Engineer: The target is the endoribonuclease YbeY from Pseudobdellovibrionaceae: MKVNIVNEPEKLLSAPQLKKLVQRICRYFAVKKIRNRQMLLKKKELTVVFLSRAEMKTINYQFRKKNKPTDILSFASGDPESLGELLLCLPVLEEQAKRQQHSLQHETAYMLIHGILHLLGYDHELSKAEEQLMFRLQDRCFEEISRLFRSNIQSNST

The starting nanobody, numbered sequentially along its chain, is: QVQLVESGGGLVQAGGSLRLSCAASGFIDNLIFAWWYRQAPGKEREWVAAISLSSGSTWYADSVKGRFTISRDNAKNTVYLQMNSLKPEDTAVYYCNVLQLLGDSYSDRYWGQGTQVTVSA

Backbone model:
Amino acid sequence: MKVNIVNEPEKLLSAPQLKKLVQRICRYFAVKKIRNRQMLLKKKELTVVFLSRAEMKTINYQFRKKNKPTDILSFASGDPESLGELLLCLPVLEEQAKRQQHSLQHETAYMLIHGILHLLGYDHELSKAEEQLMFRLQDRCFEEISRLFRSNIQSNST
Amino acid sequence: QVQLVESGGGLVQAGGSLRLSCAASGFIDNLIFAWWYRQAPGKEREWVAAISLSSGSTWYADSVKGRFTISRDNAKNTVYLQMNSLKPEDTAVYYCNVLQLLGDSYSDRYWGQGTQVTVSA
């Protein structure tokens, strides 16, 4: 899976680190018994875009009729080579991370997992059972990813 | 239903410059990003530059930073790629691509037919 990072934030991770994180999430799910897993094997490309509050608010209003920014929007692609697009709003993720008392990297990684599951056809808004399934999958993936993420950060801090 | 037409490709000597254009027509509502991609023979397609059509913010692949500039003219629904200090490794077919949002969870990408850029040593 080729990952394109657009407008990577200076205070989060480098574009190569974000690319590796997203690719690791895709590899994790590619070997699980999950919905639409074949898309991770067939699709060649995934795009992650970081938006300002104003950009996210405009898109969220236009498509969700909510006149406020949100943390992530996921768009499945009609392009046979693309899994889709994840649109993230870093300022909203910063606020969420602060409220939940964990790092911005933690919040961003969790949201990327969430967004990828949406691209695979999961929708936590369909039912409580769908929500619980989706959160279980997110939490298991995050546990795997967070071990690698902490190790890489510790290596780079010297 | 977006139609993209690239122009401005050609043959140029190393160190030279070219300016590519991508004109969009049809149902162009909700175009939020544009890219220039390139594909050399036997290689996979790769992006080289991106622009937000709403904010004008720009991004570049490391291989072209400082040499290429993406820009837009929203009144003409046109995106440009100014390519300076061209190298033989920049030889490729260059494609314009746009991202259109089509509902709360669907998008589409549209590709032009491409324009050939050839950089001689």

Analyst: All structures and outcomes here are model predictions, not experimental measurements.

Engineer: The first candidate is S107W, in the binder's CDR3. What does the serine touch?

Analyst: That is unknown, since the starting design has no reliable placement on the target. The candidate scores below it and is just as unsettled, so contacts offer no explanation.

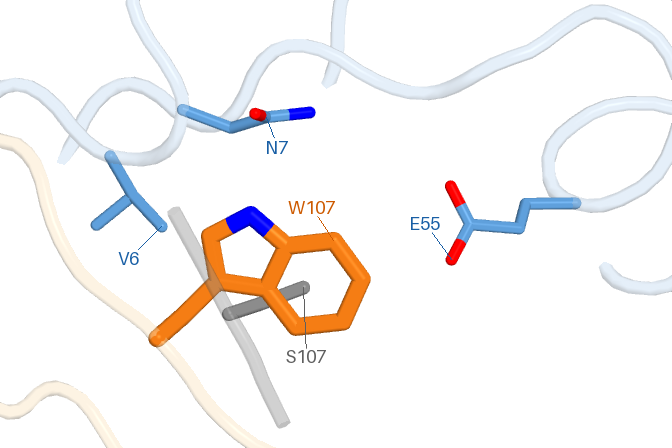
S107W near target V6, N7 and E55, with the old binder overlaid on the new pose, the old side chain gray, the new one orange and target residues blue. The close-ups each come from a single predicted structure, whose polar contacts are dashed; some don't hold up in repeat predictions, and the text doesn't count them.

Engineer: What about L101K+S107T, both in CDR3, with no known contacts to lose?

Analyst: It scores about level with the start and is not kept. A pose does emerge: K101 lies against target F63 and hydrogen-bonds to its backbone, while T107 meets target F75 and bonds to the A76 backbone.

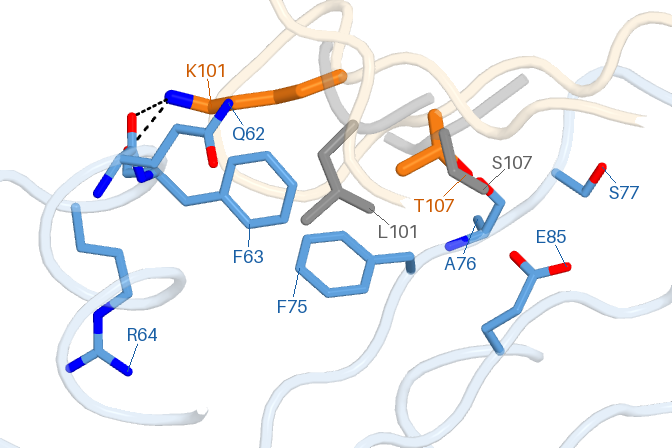
L101K+S107T with target F63, F75 and A76.

Engineer: And S105I+S107F, replacing two unplaced CDR3 serines with hydrophobic residues?

Analyst: This is a poorer predicted binder. Its position remains uncertain, and neither substitution can be blamed alone.

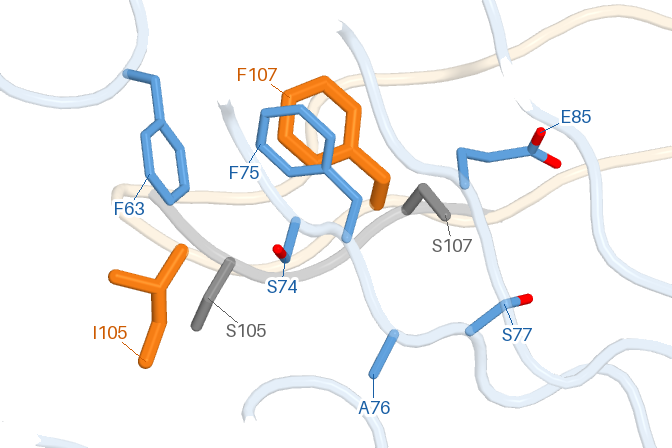
S105I+S107F with target F63, F75, A76 and E85.

Engineer: S52R+G103E adds charges to CDR2 and CDR3, again at residues without known partners.

Analyst: The prediction is essentially unchanged, with no dependable pose to interpret. The start remains the current lead.

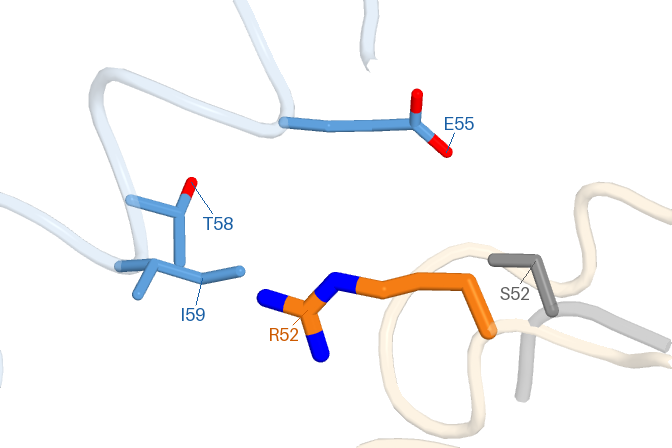
S52R with target E55, T58 and I59.

Engineer: How does D104E+D108T fare, changing two CDR3 aspartates whose contacts are also unknown?

Analyst: It outperforms the start in silico and becomes the current lead. E104 rests against target R64 and forms a salt bridge with it, while T108 only grazes target S77, G78 and D79. Glutamate's extra reach may help, as may removing a negative charge near D79, but the effects cannot be separated.

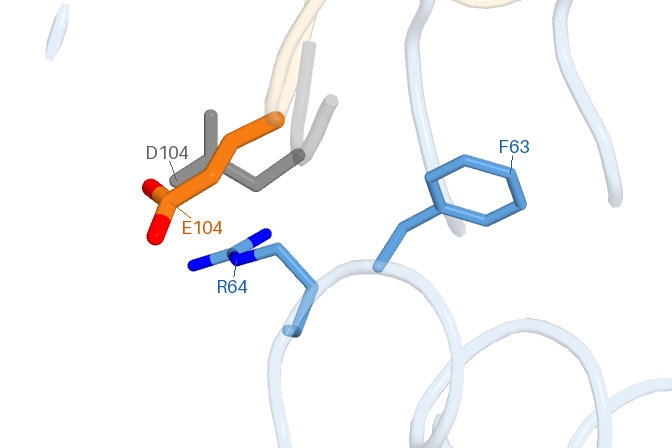
D104E with target F63 and R64.

Engineer: Next is S105G. The serine's backbone hydrogen-bonds to the backbone of target A76.

Analyst: That is predicted to weaken binding, and the pose becomes unreliable. Glycine can make the same backbone bond, but its flexibility may leave the loop less ready to do so.

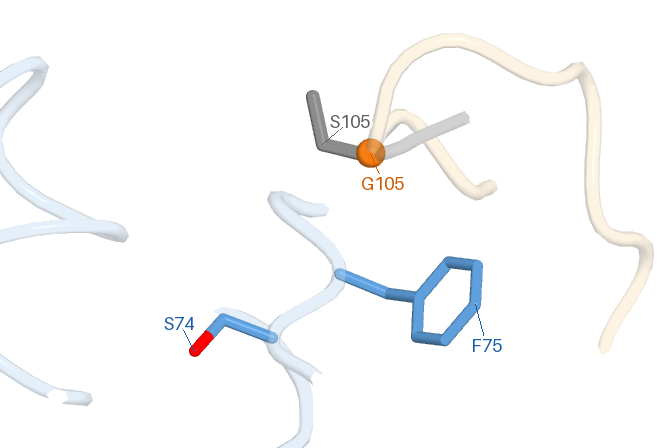
S105G with target S74 and F75.

Engineer: S57Y+S105L changes that same serine and a CDR2 serine that hydrogen-bonds to target E55.

Analyst: The pair scores below the current lead. L105 keeps the backbone bond to A76, while Y57 leans on E55 without hydrogen-bonding. Losing that polar contact could be the cost, though leucine may contribute too.

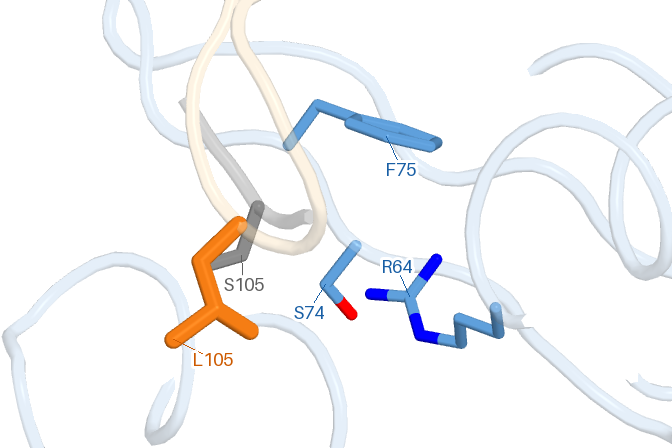
S105L with target R64, S74 and F75.

Engineer: What of R109H? This CDR3 arginine hydrogen-bonds to target T47, lies against D79 and forms a salt bridge with E85.

Analyst: It underperforms in silico. Histidine manages only a hydrogen bond to E85. Shorter and mostly neutral, it probably suits this acidic patch less well.

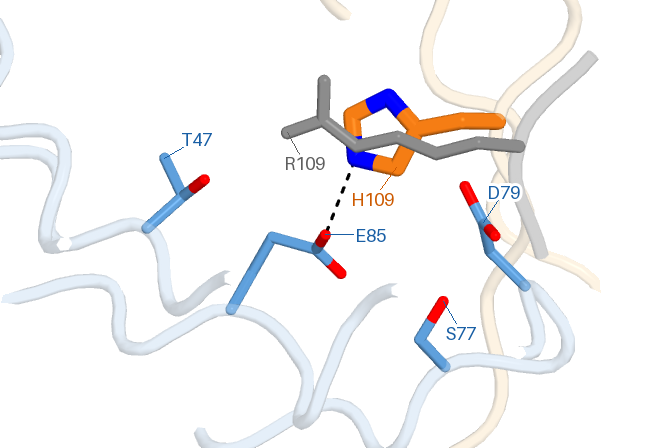
R109H with target T47, D79 and E85.

Engineer: In CDR1, F33 sits against target L87. What does F33W do?

Analyst: It scores far below the current lead, and the binder no longer has a trustworthy placement. The larger ring may not fit this hydrophobic spot.

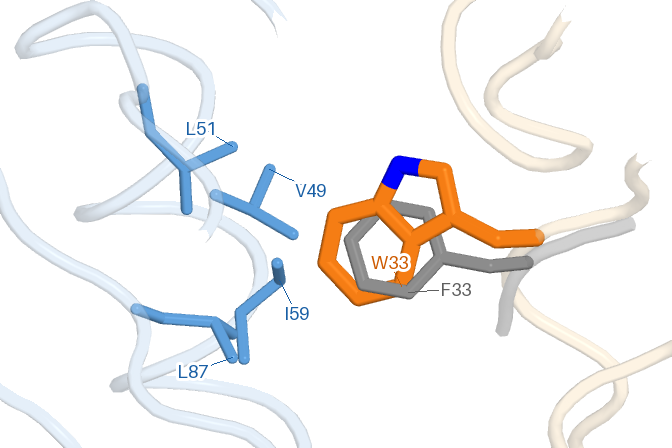
F33W with target V49, L51, I59 and L87.

Engineer: Now S107R. In the current lead, the serine pairs backbone to backbone with target A76 and G78, and also hydrogen-bonds to the A76 backbone and to E85.

Analyst: This is a much poorer predicted binder, with no settled pose. Although E85 offers an opposite charge, arginine is probably too long for a residue held so close to the target's backbone.

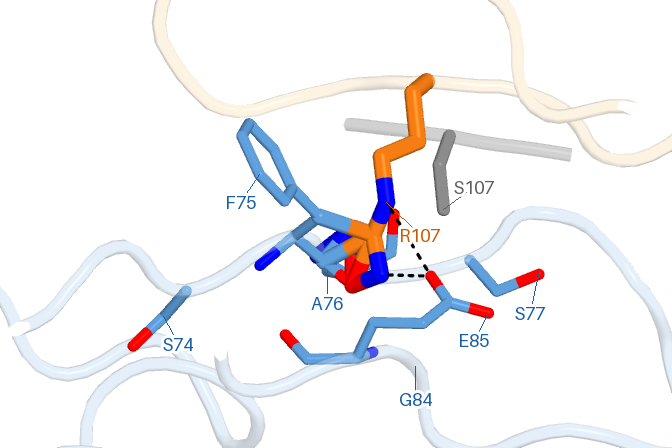
S107R with target F75, A76, S77 and E85.

Engineer: And S105M, at the serine whose backbone bonds to target A76?

Analyst: It scores far above the current lead and replaces it. M105 makes the same backbone bond, so its own contacts do not explain the gain. Elsewhere, binder W35 gains hydrophobic contact with target V6 and V49, R109 loses its bond to target T47, and binder D62 approaches the like-charged target E8. The binder may be seated better overall.

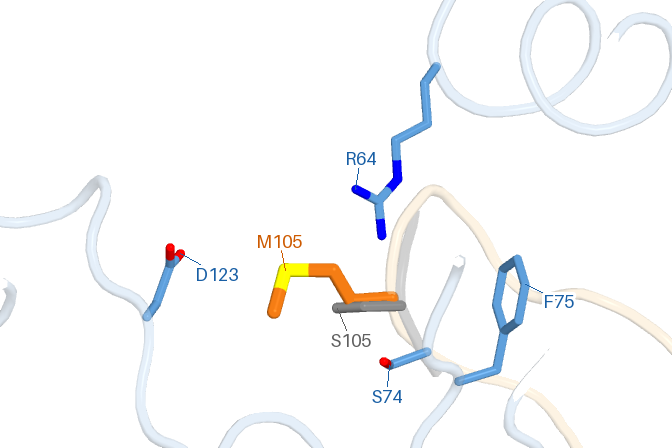
S105M with target R64, S74, F75 and D123.

Engineer: Consider F33L+S55T. F33 now touches target V49, L51 and L87, and S55 in CDR2 hydrogen-bonds to target E55.

Analyst: The pair is predicted to weaken binding greatly. T55 keeps the hydrogen bond and adds contact with E55, but L33 reaches only V49. Binder I32 also loses target F63, and W35 loses T47 and V49, despite new contacts from binder Y106. Leucine underfilling the hydrophobic patch seems likely, but is not tested alone.

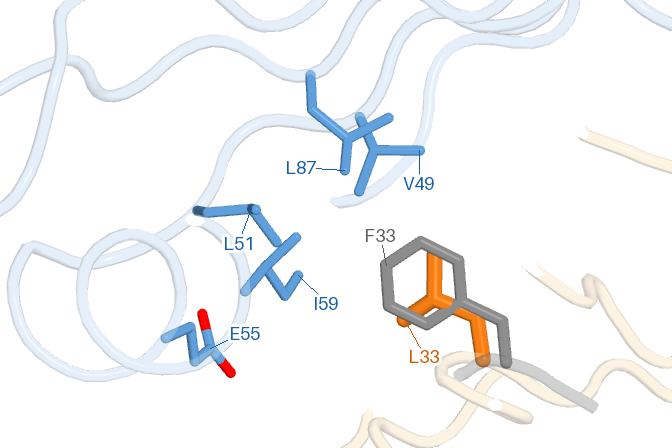
F33L with target V49, L51 and L87.

Engineer: R109S replaces the arginine that lies along target D79 and pairs with E85.

Analyst: It underperforms by a wide margin in silico. Serine just brushes S77 and D79, the salt bridge is gone, and binder F33 and W35 lose some hydrophobic contacts. Together with the histidine result, this suggests a need for both length and positive charge.

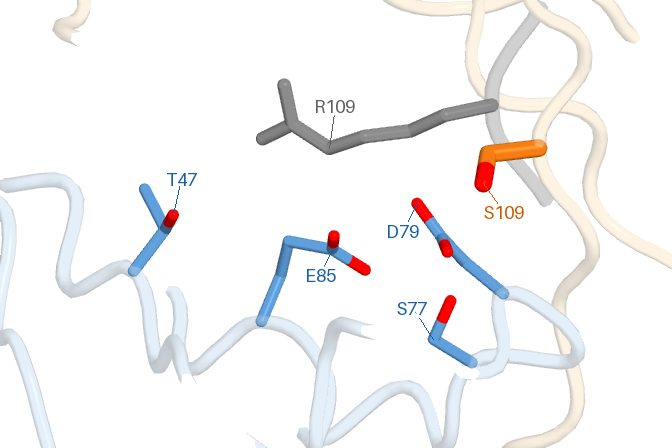
R109S with target S77, D79 and E85.

Engineer: What about S52L in CDR2, where the serine hardly reaches target E55?

Analyst: That is a better predicted binder and becomes the current lead. Leucine settles against E55, plausibly filling a gap beside the target's helix. Binder D62 also moves away from target E8. The gain comes despite F33 losing target L51 and S55 losing its bond to E55.

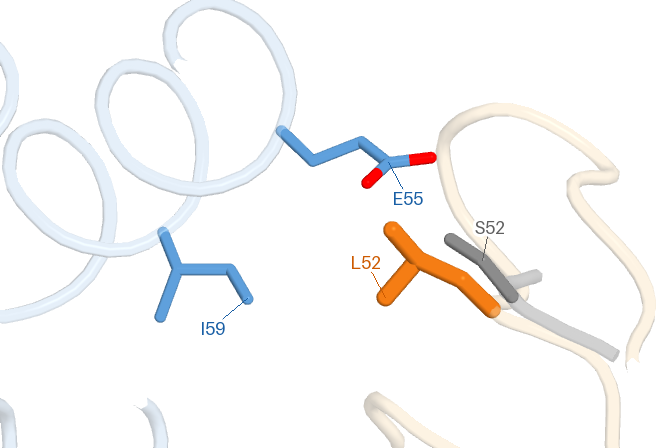
S52L with target E55 and I59.

Engineer: Then S107Q. The serine touches target F75, pairs with the A76 and G78 backbones, and hydrogen-bonds to E85.

Analyst: It scores far below the current lead. Glutamine still meets F75 and bonds to the A76 backbone, but the backbone-to-backbone pairing and the E85 bond disappear. Binder N30 and I32 also let go of target F63, and new contacts elsewhere do not compensate. The longer side chain probably displaces the loop.

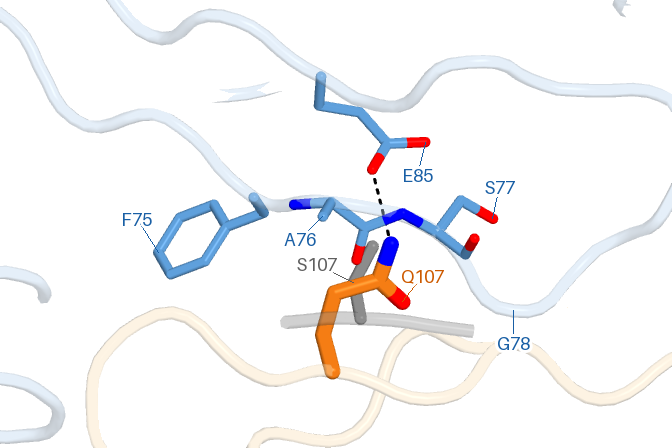
S107Q with target F75, A76, G78 and E85.

Engineer: How about M105W, where methionine's contact is the backbone bond to target A76?

Analyst: Predicted binding stays about the same, so methionine is retained. Tryptophan preserves the bond and adds contact with target R64, while binder D62 again nears target E8. The position seems to have room for bulk, without further reward.

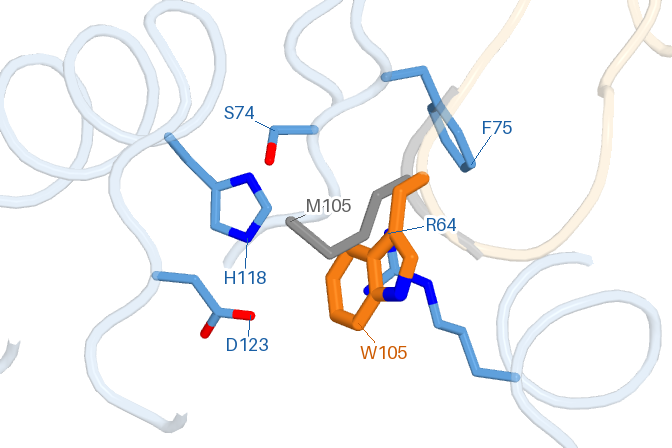
M105W with target R64, S74, F75 and H118.

Engineer: What does F33W do in the current lead, where phenylalanine touches target V49 and L87?

Analyst: Again it is a far poorer predicted binder. W33 keeps L87 but trades V49 for I59. Binder N30 and I32 lose target F63, and E104 loses its packing against R64, suggesting that the larger ring shifts neighboring loops.

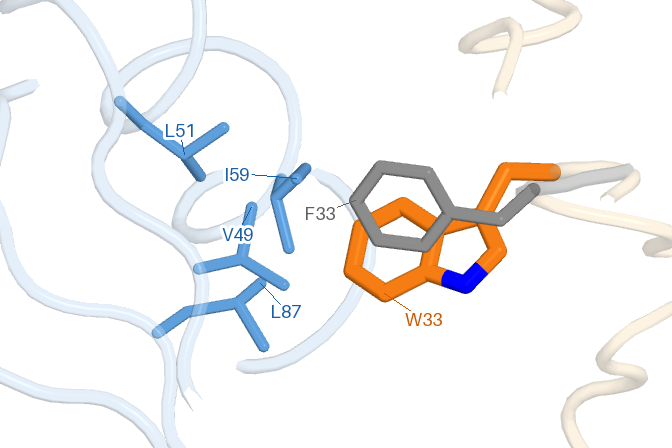
F33W with target V49, I59 and L87.

Engineer: Which design is best overall?

Analyst: The one carrying S52L+D104E+S105M+D108T, which scores far above the start and has a confidently predicted interface: QVQLVESGGGLVQAGGSLRLSCAASGFIDNLIFAWWYRQAPGKEREWVAAILLSSGSTWYADSVKGRFTISRDNAKNTVYLQMNSLKPEDTAVYYCNVLQLLGEMYSTRYWGQGTQVTVSA

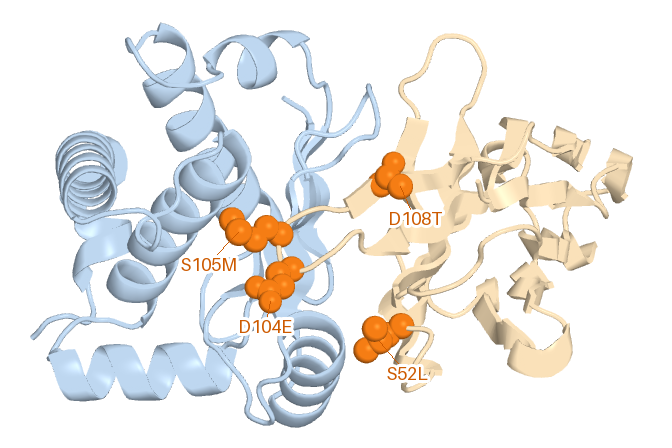
The whole final complex, with the target pale blue, the binder pale orange and side chains that differ from the start as orange spheres.

Engineer: So what does this target want from a binder?

Analyst: The predictions favor a CDR3 that pairs with the target's backbone at A76 and G78 through binder positions 105 and 107. At 107 they favor a small polar residue, serine, which also reaches target E85. At 105, methionine or tryptophan does well. Arginine at 109 suits the target's acidic D79 and E85, and glutamate at 104 lies by target R64, though its benefit is seen only alongside T108.

On the target's hydrophobic strand surface, they favor phenylalanine at binder 33, against V49 and L87. Around target E55, they favor leucine at 52, with serine at 57 supplying a hydrogen bond. Binder N30, I32 and L101 cover target F63, and W35, W47 and W59 gather around target V6, although these positions are never varied alone.

The predictions argue against long or bulky side chains at 107, glycine at 105, shorter uncharged replacements at 109, and tryptophan at 33, where leucine also looks doubtful.